Designing a nanobody against an Asp23/Gls24 family protein

The target is an Asp23/Gls24 family envelope stress response protein from a Dermatophilaceae bacterium: MTRELPSAETVDVIRAAVLGVPGVAGLHAGAYGEAATHFPGRSVPGVQVRPEGASVHLVLAWGAPAEATASEVRAVVSRITDRPVDVVIEDVAGPAGPMMGEDSGP

Our starting binder is this nanobody: QVQLVESGGGLVQPGGSLRLSCAASGSTSSIRSMGWYRQAPGEQRESVASMFNVGITDYADSVKGRFTISRDNAKNTVALQMNSLKPEDTAVYYCHALSITSSSVTQYWGQGTQVTVSS

Co-folded model of the target and the binder:
């Protein structure tokens, strides 16, 4: 039943699928950490699944086509959940270091 | 359909090392990620290490700096080098793959290999 509250497995599958899309350098919890799902003992930045919709917040790889990458992420996540899917590009990885956008905090 | 076969588990003393290997066969061109999960008796299965596109890797906090996931140049094989093993690492380790097609996202699991860290 895809309309139930999300399980940890569903969130984890969405994360893995998004990180498998060419052009994605990572997931991003938002400027204030607001875009994450929290489980006991861990959190999943950049993935939220609610009854009304799912959202993905990502870091774009340097030089990747923004609209095409976001469109592919939306399509992939839509194969996992029936909910409306929103994709937000929060940052772009630097040309020398694909993980720079994820260093915004401990 | 994809089949995953793990190898390399065993019994090792604390501080020792093991290397796990997982070979994928079947419809492997649609695999977008591979990785390792583990499950100890009475515990929920947890992600240990995953490899995604273009060198993106992820590790559980409890294994960072001790475990390294790598891809064999023969493709469709991933390995997990486990160093500085602790009793807390004792678990069945499962290979996991995520396959993405134009119509589906599918998880595949291996049968698991036992890792036991004990004196």
């Amino acid at each position: 039943m895809t309309r139930e509250l999300p399980s940890a497995e569903t969130v984890d599958v969405i994360r893995a699928a998004v990180l498998g899309v060419p052009g994605v350098a990572g997931l991003h919890a938002g400027a204030y950490g607001e875009a994450a799902t929290h489980f006991p003992g861990r959190s999943v930045p950049g993935v939220q699944v609610r009854p009304e919709g799912a959202s993905v917040h990502l870091v774009l790889a340097w030089g990747a086509p923004a609209e095409a990458t976001a469109s592919e992420v939306r399509a992939v996540v839509s194969r996992i959940t029936d909910r409306p899917v929103d994709v937000v590009i929060e940052d772009v990885a630097g040309p020398a270091g694909p993980m720079m956008g994820e260093d915004s905090g401990p | 359909q994809v089949q995953l076969v793990e190898s390399g588990g065993g019994l090792v003393q604390p501080g020792g090392s093991l290397r796990l290997s997982c070979a994928a066969s079947g419809s492997t061109s649609s695999i977008r990620s591979m990785g390792w999960y583990r499950q100890a008796p009475g515990e929920q299965r947890e992600s240990v290490a995953s490899m995604f596109n273009v060198g993106i890797t992820d590790y559980a906090d409890s294994v960072k700096g001790r475990f390294t996931i790598s891809r064999d140049n023969a493709k469709n094989t991933v390995a997990l080098q486990m160093n500085s093993l602790k009793p807390e690492d004792t678990a069945v380790y499962y290979c996991h793959a995520l396959s993405i097609t134009s119509s589906s996202v599918t998880q595949y699991w291996g049968q698991g290999t036992q890792v036991t860290v004990s004196s």

The site is mostly helical. One stretch of the target presents Val13, Ala16, Ala17, Leu19 and Gly20, with charged Glu9 and Arg15 alongside, and another adds Val76, Arg79 and Ile80. The nanobody meets them with its CDR2 and CDR3 loops. Numbering runs sequentially along each chain, not by an antibody scheme.

Every structure and outcome here is a computational prediction, and none comes from an assay. Each round edits the current lead, the best design so far.

We begin with two edits, I56V and Q107E. The binder's Ile56, in CDR2, rests on target Ala25, while its Gln107, in CDR3, hydrogen-bonds to target Glu9 and lies against Val13. Computed binding goes down sharply, and both edits are dropped. No reliable pose emerges. Glutamate may repel Glu9, but we cannot separate the two changes.

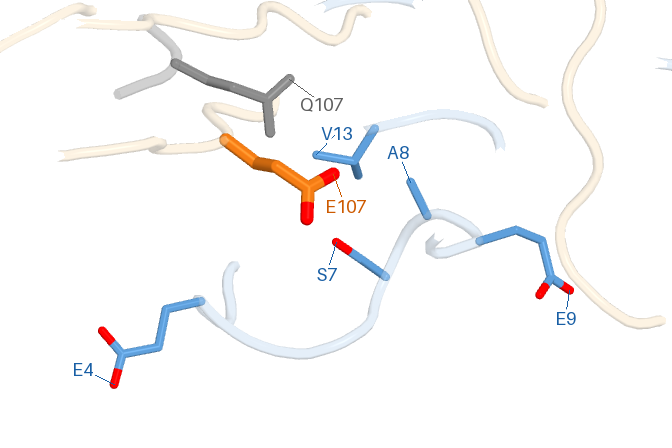
Q107E near target Glu9 and Val13, with the old side chain gray, the new one orange and target residues blue. Only one of the repeated predictions is pictured each time, with dashes for its possible hydrogen bonds; only those that persist from model to model count as bonds in the text.

Next is N53D, at a CDR2 asparagine that touches target Gly20 and hydrogen-bonds to its backbone. The variant ranks lower, so asparagine stays. Its placement is uncertain, but aspartate plausibly lacks the hydrogen-bond donor that this contact needs.

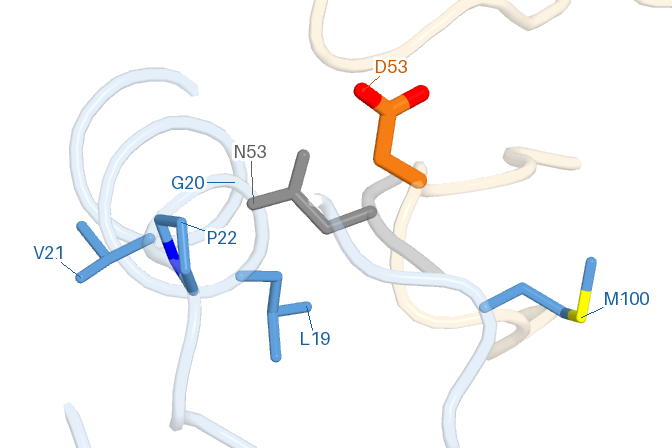
N53D beside target Leu19, Gly20 and Val21.

Round three tries F52L in CDR2, where the phenylalanine covers target Ala16 and Leu19. This is a far poorer predicted binder, and we set it aside. There is no dependable pose to inspect, though leucine probably covers less surface than the flat ring.

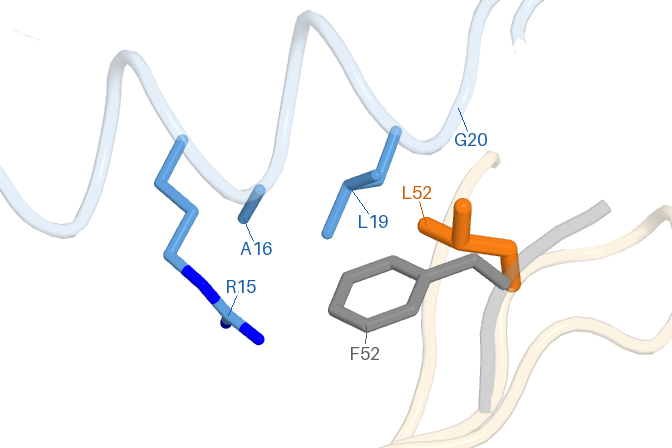
F52L overlaid on the earlier pose, by target Ala16, Leu19 and Gly20.

D58S changes a CDR2 aspartate that forms a salt bridge with target Arg15. Computed binding is about level, and the current lead stands. Serine hydrogen-bonds to the same arginine, suggesting that a neutral polar partner can stand in for the charge.

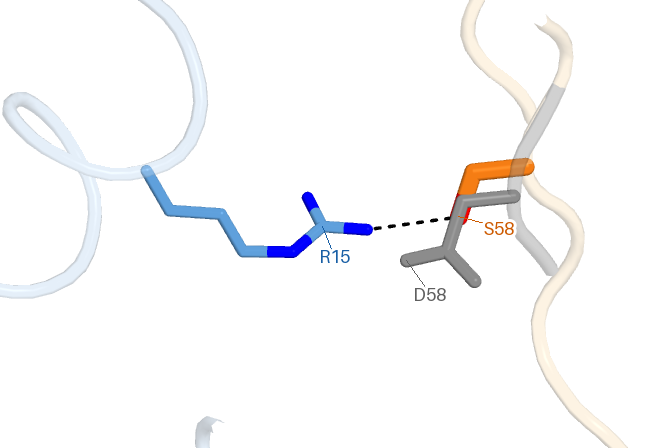
D58S with target Arg15.

With F52I, isoleucine replaces the ring lying over target Ala16 and Leu19. The design ranks lower and is not kept. Its pose is unresolved; a branched aliphatic chain may be a poor match for the shape of this patch.

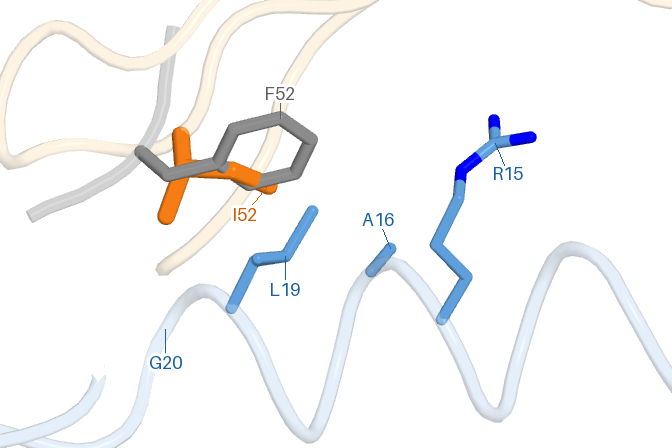
F52I near target Ala16, Leu19 and Gly20.

D58V returns to the aspartate paired with target Arg15. Computed binding falls steeply, so Asp58 remains. The complex has no trustworthy geometry, but valine, unlike aspartate or serine, offers arginine no side-chain hydrogen bond, which may explain the difference.

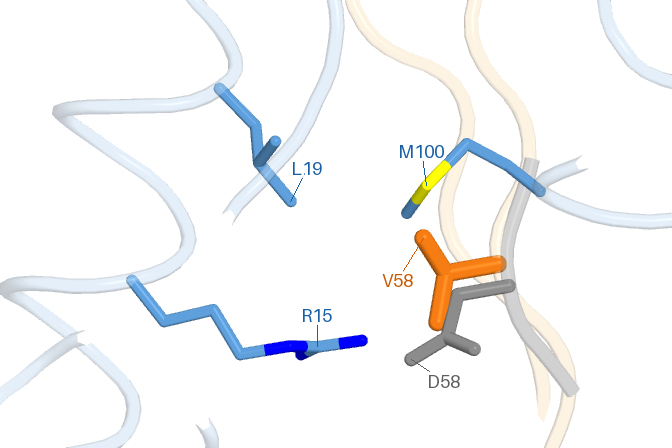
D58V beside target Arg15 and Leu19.

Round seven moves to CDR1 with S33Y, at a serine that only grazes target Ala16. The result is a poorer predicted binder, which we leave behind. No clear pose is found, and tyrosine may simply be too large for the space.

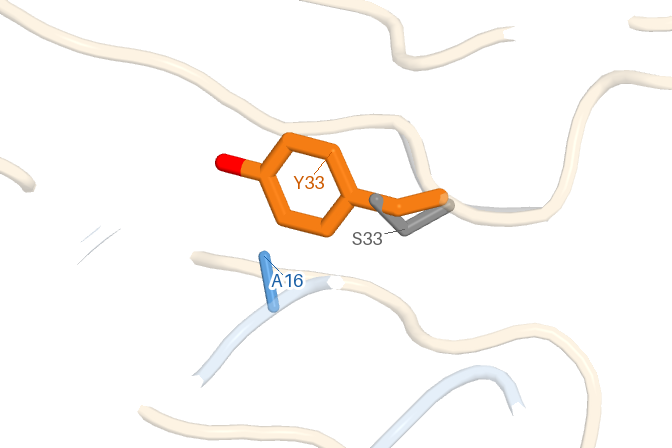
S33Y overlaid on the earlier pose, next to target Ala16.

L98D and S103V come together in CDR3. The binder's Leu98 sits on target Ala16 and Ala17, and its Ser103 brushes target Arg79. The pair ranks far lower and is discarded. With no settled pose, I suspect the cost of burying a charge against two alanines, although S103V could contribute.

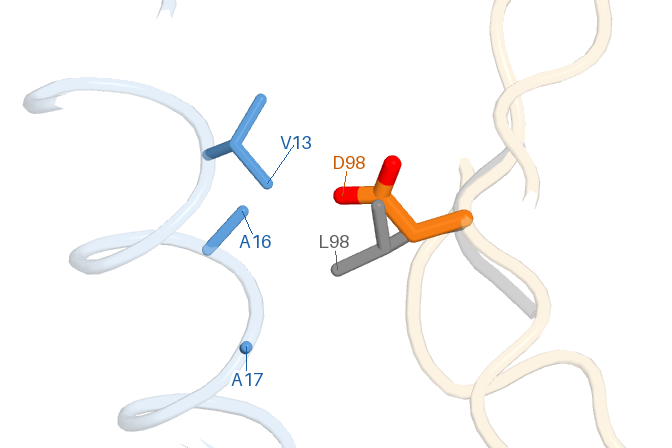
L98D overlaid on the earlier pose, by target Val13, Ala16 and Ala17.

Round nine makes I100W, at a CDR3 isoleucine that contacts target Ala17 and Val76. Computed binding goes up, and this becomes the current lead. Tryptophan keeps both contacts, reaches target Gly20 and Val21, and hydrogen-bonds to Glu72. The pose shifts too: the binder's framework Tyr37 meets target Asp12 and Val13, and its Gln44 bonds to the backbone of target Ala8, while its Thr101 loses a backbone bond to target Arg79. The broad ring probably bridges the two helical stretches better, though the shift may share the credit.

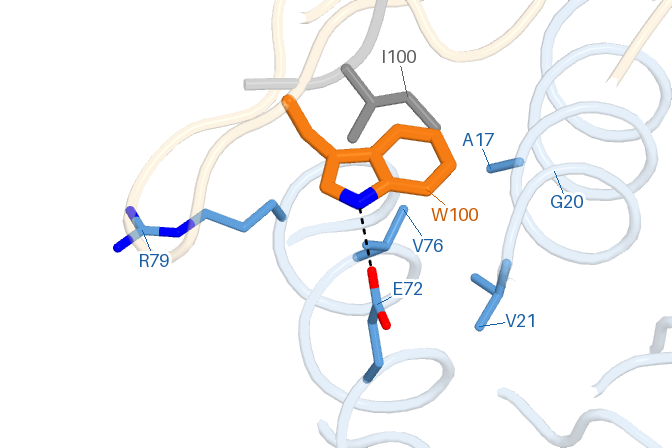
I100W among target Ala17, Gly20, Val21, Glu72 and Val76.

F52Y adds a hydroxyl to the ring that now spans target Ala16, Leu19 and Gly20. The variant ranks far lower, and phenylalanine is retained. It cannot be placed with confidence; perhaps the hydroxyl finds neither room nor a partner.

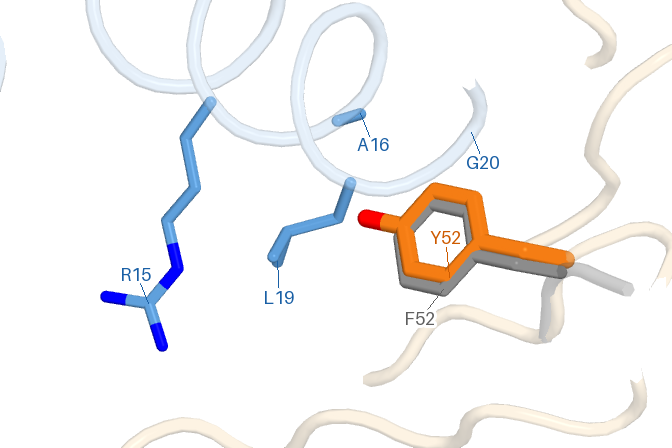
F52Y overlaid on the earlier pose, by target Ala16, Leu19 and Gly20.

Next come S102A and S103T in CDR3. In the current lead, Ser102 has no consistent contact, and the backbone of Ser103 hydrogen-bonds to target Arg79. This is a better predicted binder, and both edits carry forward. The backbone bond now comes from Ala102, with Thr103 only skimming the arginine. The loop may sit more comfortably, but trading one bond for another explains little, and neither edit can take the credit alone.

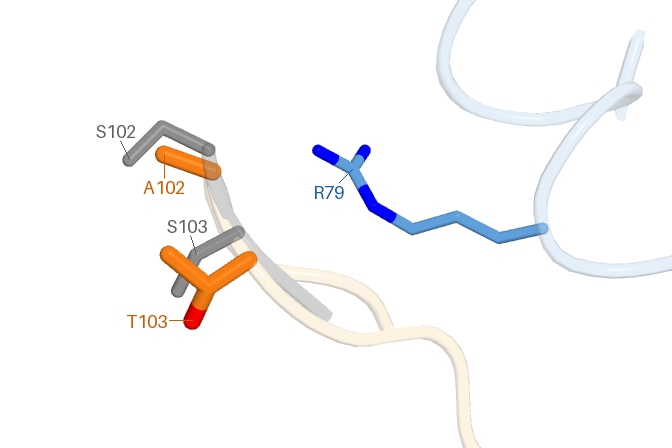
S102A and S103T with target Arg79.

T57A alters a CDR2 threonine that has no lasting contact with the target. The ranking hardly moves, and the edit is not adopted. Alanine makes no steady contact either, so this side chain seems peripheral, although binder Gln44 loses its packing against target Ala8.

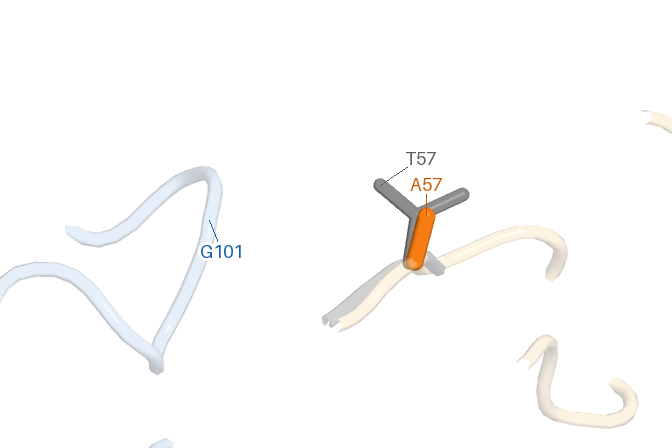
T57A with target Gly101.

Round thirteen is L98Y, at the leucine resting on target Ala16 and Ala17. Computed binding drops a long way, so leucine stays. No convincing pose results. Together with the aspartate variant, this suggests a snug nonpolar space with little tolerance for bulk or polarity.

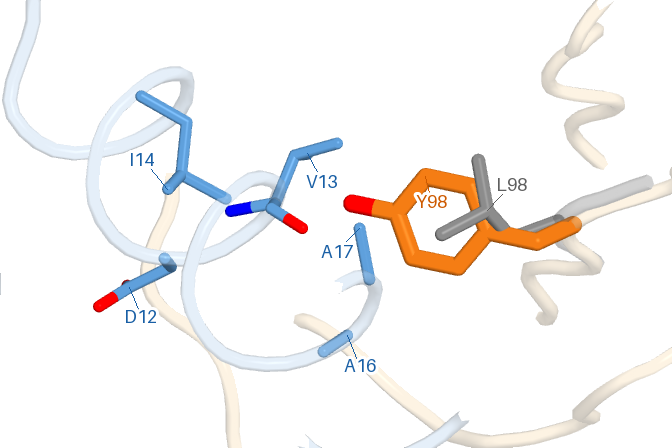
L98Y overlaid on the earlier pose, by target Val13, Ala16 and Ala17.

F52L is now made in the current lead, where the ring touches target Ala16, Leu19 and Gly20. Again it gives a much poorer predicted binder and is dropped. This time we have a pose: leucine keeps Leu19 and Gly20 but loses Ala16, while binder His96 picks up target Val13. Phenylalanine appears to fit the whole patch in a way that leucine, isoleucine and tyrosine do not.

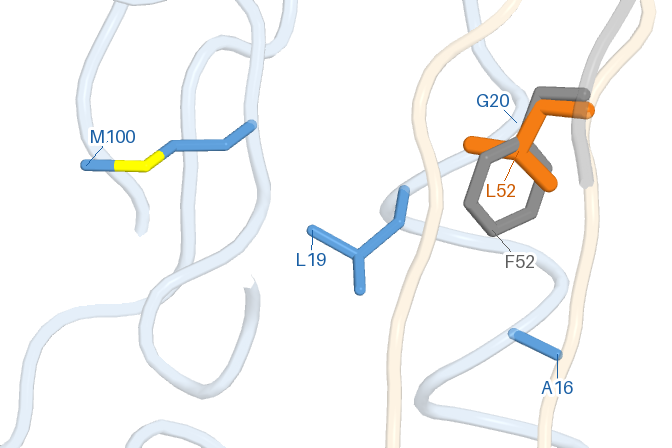
F52L near target Ala16, Leu19 and Gly20.

S33T and S104Y change two binder serines, which lightly touch target Ala16 and Arg79 respectively. The design ranks lower, and neither edit is kept. Both new residues still make only glancing contact, with Thr33 also nearing target Gly20. Elsewhere, binder Glu46 loses a salt bridge to target Arg42, and binder Gln44 and Asp58 lose packing on target Ala8 and Leu19. Those losses may account for the drop, but either edit could be responsible.

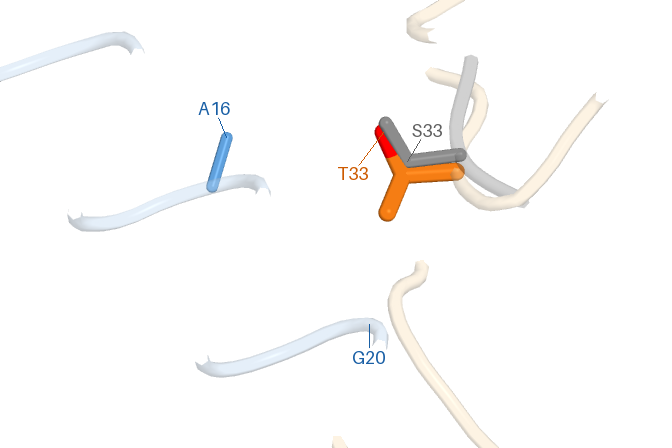
S33T beside target Ala16 and Gly20.

S33V changes that same CDR1 serine at the edge of target Ala16, this time alone. Computed binding rises, and Val33 joins the current lead. Valine packs against Ala16, and binder His96 gains contact with target Val13. A compact nonpolar group likely suits the alanine's methyl, where tyrosine is bulky and serine and threonine are more polar.

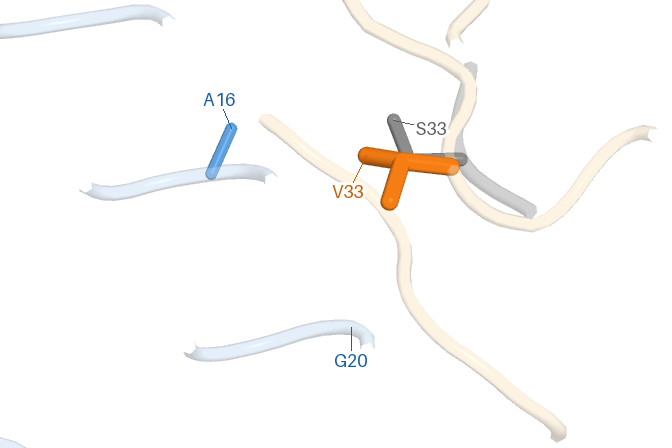
S33V beside target Ala16 and Gly20.

Q107V replaces the CDR3 glutamine, which at this stage leans on target Val13. The variant ranks far lower, so glutamine remains. The new valine scarcely reaches Val13, and binder His96 loses it too, although binder Tyr37 gains target Asp12. The position seems to need glutamine's length and, judging cautiously from the paired glutamate edit, perhaps its neutrality.

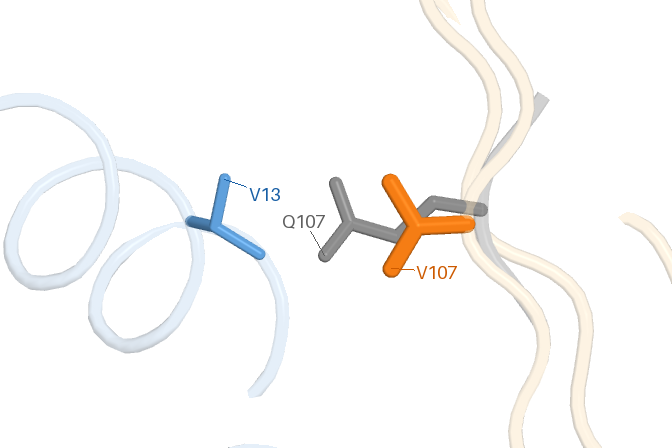
Q107V with target Val13.

I56K changes the CDR2 isoleucine, which by now lies against the target's Met99 and Met100. It yields a better predicted binder and is kept. Lysine hydrogen-bonds to the backbone of target Leu19 and Val24. Its long chain probably delivers an amine to carbonyl groups there, something neither isoleucine nor valine can do.

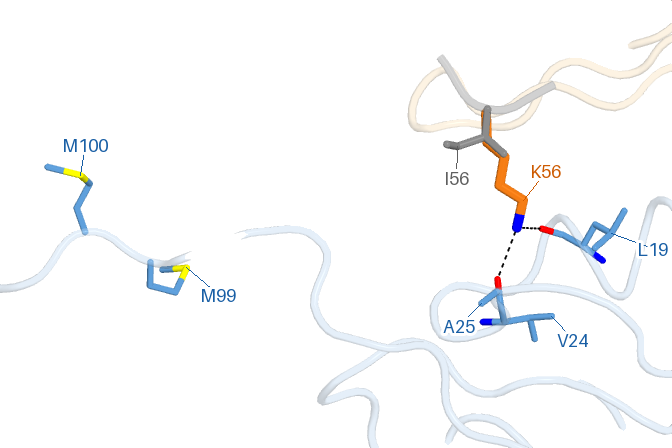
I56K among target Leu19, Val24, Ala25, Met99 and Met100.

The best design overall carries S33V, I56K, I100W, S102A and S103T. It ranks far higher than the start, and its interface is predicted with confidence.

Here is its sequence: QVQLVESGGGLVQPGGSLRLSCAASGSTSSIRVMGWYRQAPGEQRESVASMFNVGKTDYADSVKGRFTISRDNAKNTVALQMNSLKPEDTAVYYCHALSWTATSVTQYWGQGTQVTVSS

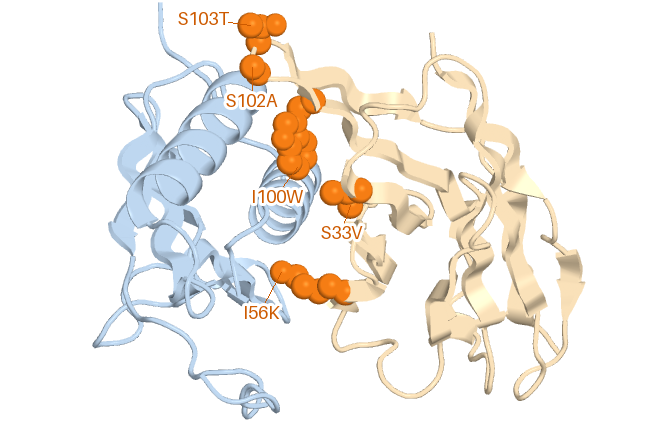
The final complex, with the target pale blue, the binder pale orange and side chains that differ from the start as orange spheres.

So what does this target want? The predictions favor a closely fitted nonpolar cover over its small helical residues Ala16, Ala17 and Gly20. On the binder, that means a compact valine at 33, phenylalanine at 52, leucine at 98, and a broad tryptophan at 100 that also reaches target Val76 and Glu72.

Around that core, they favor polar partners: binder Asn53, Lys56 for the target's backbone, and aspartate or serine at 58 for target Arg15. They also favor a long Gln107 against target Val13, and a CDR3 backbone that bonds to target Arg79. They argue against replacing Phe52, putting tyrosine at 33 or 98, or putting valine at 58 or 107. New negative charge is disfavored at 53, and possibly at 98 and 107, where it appears only in paired edits.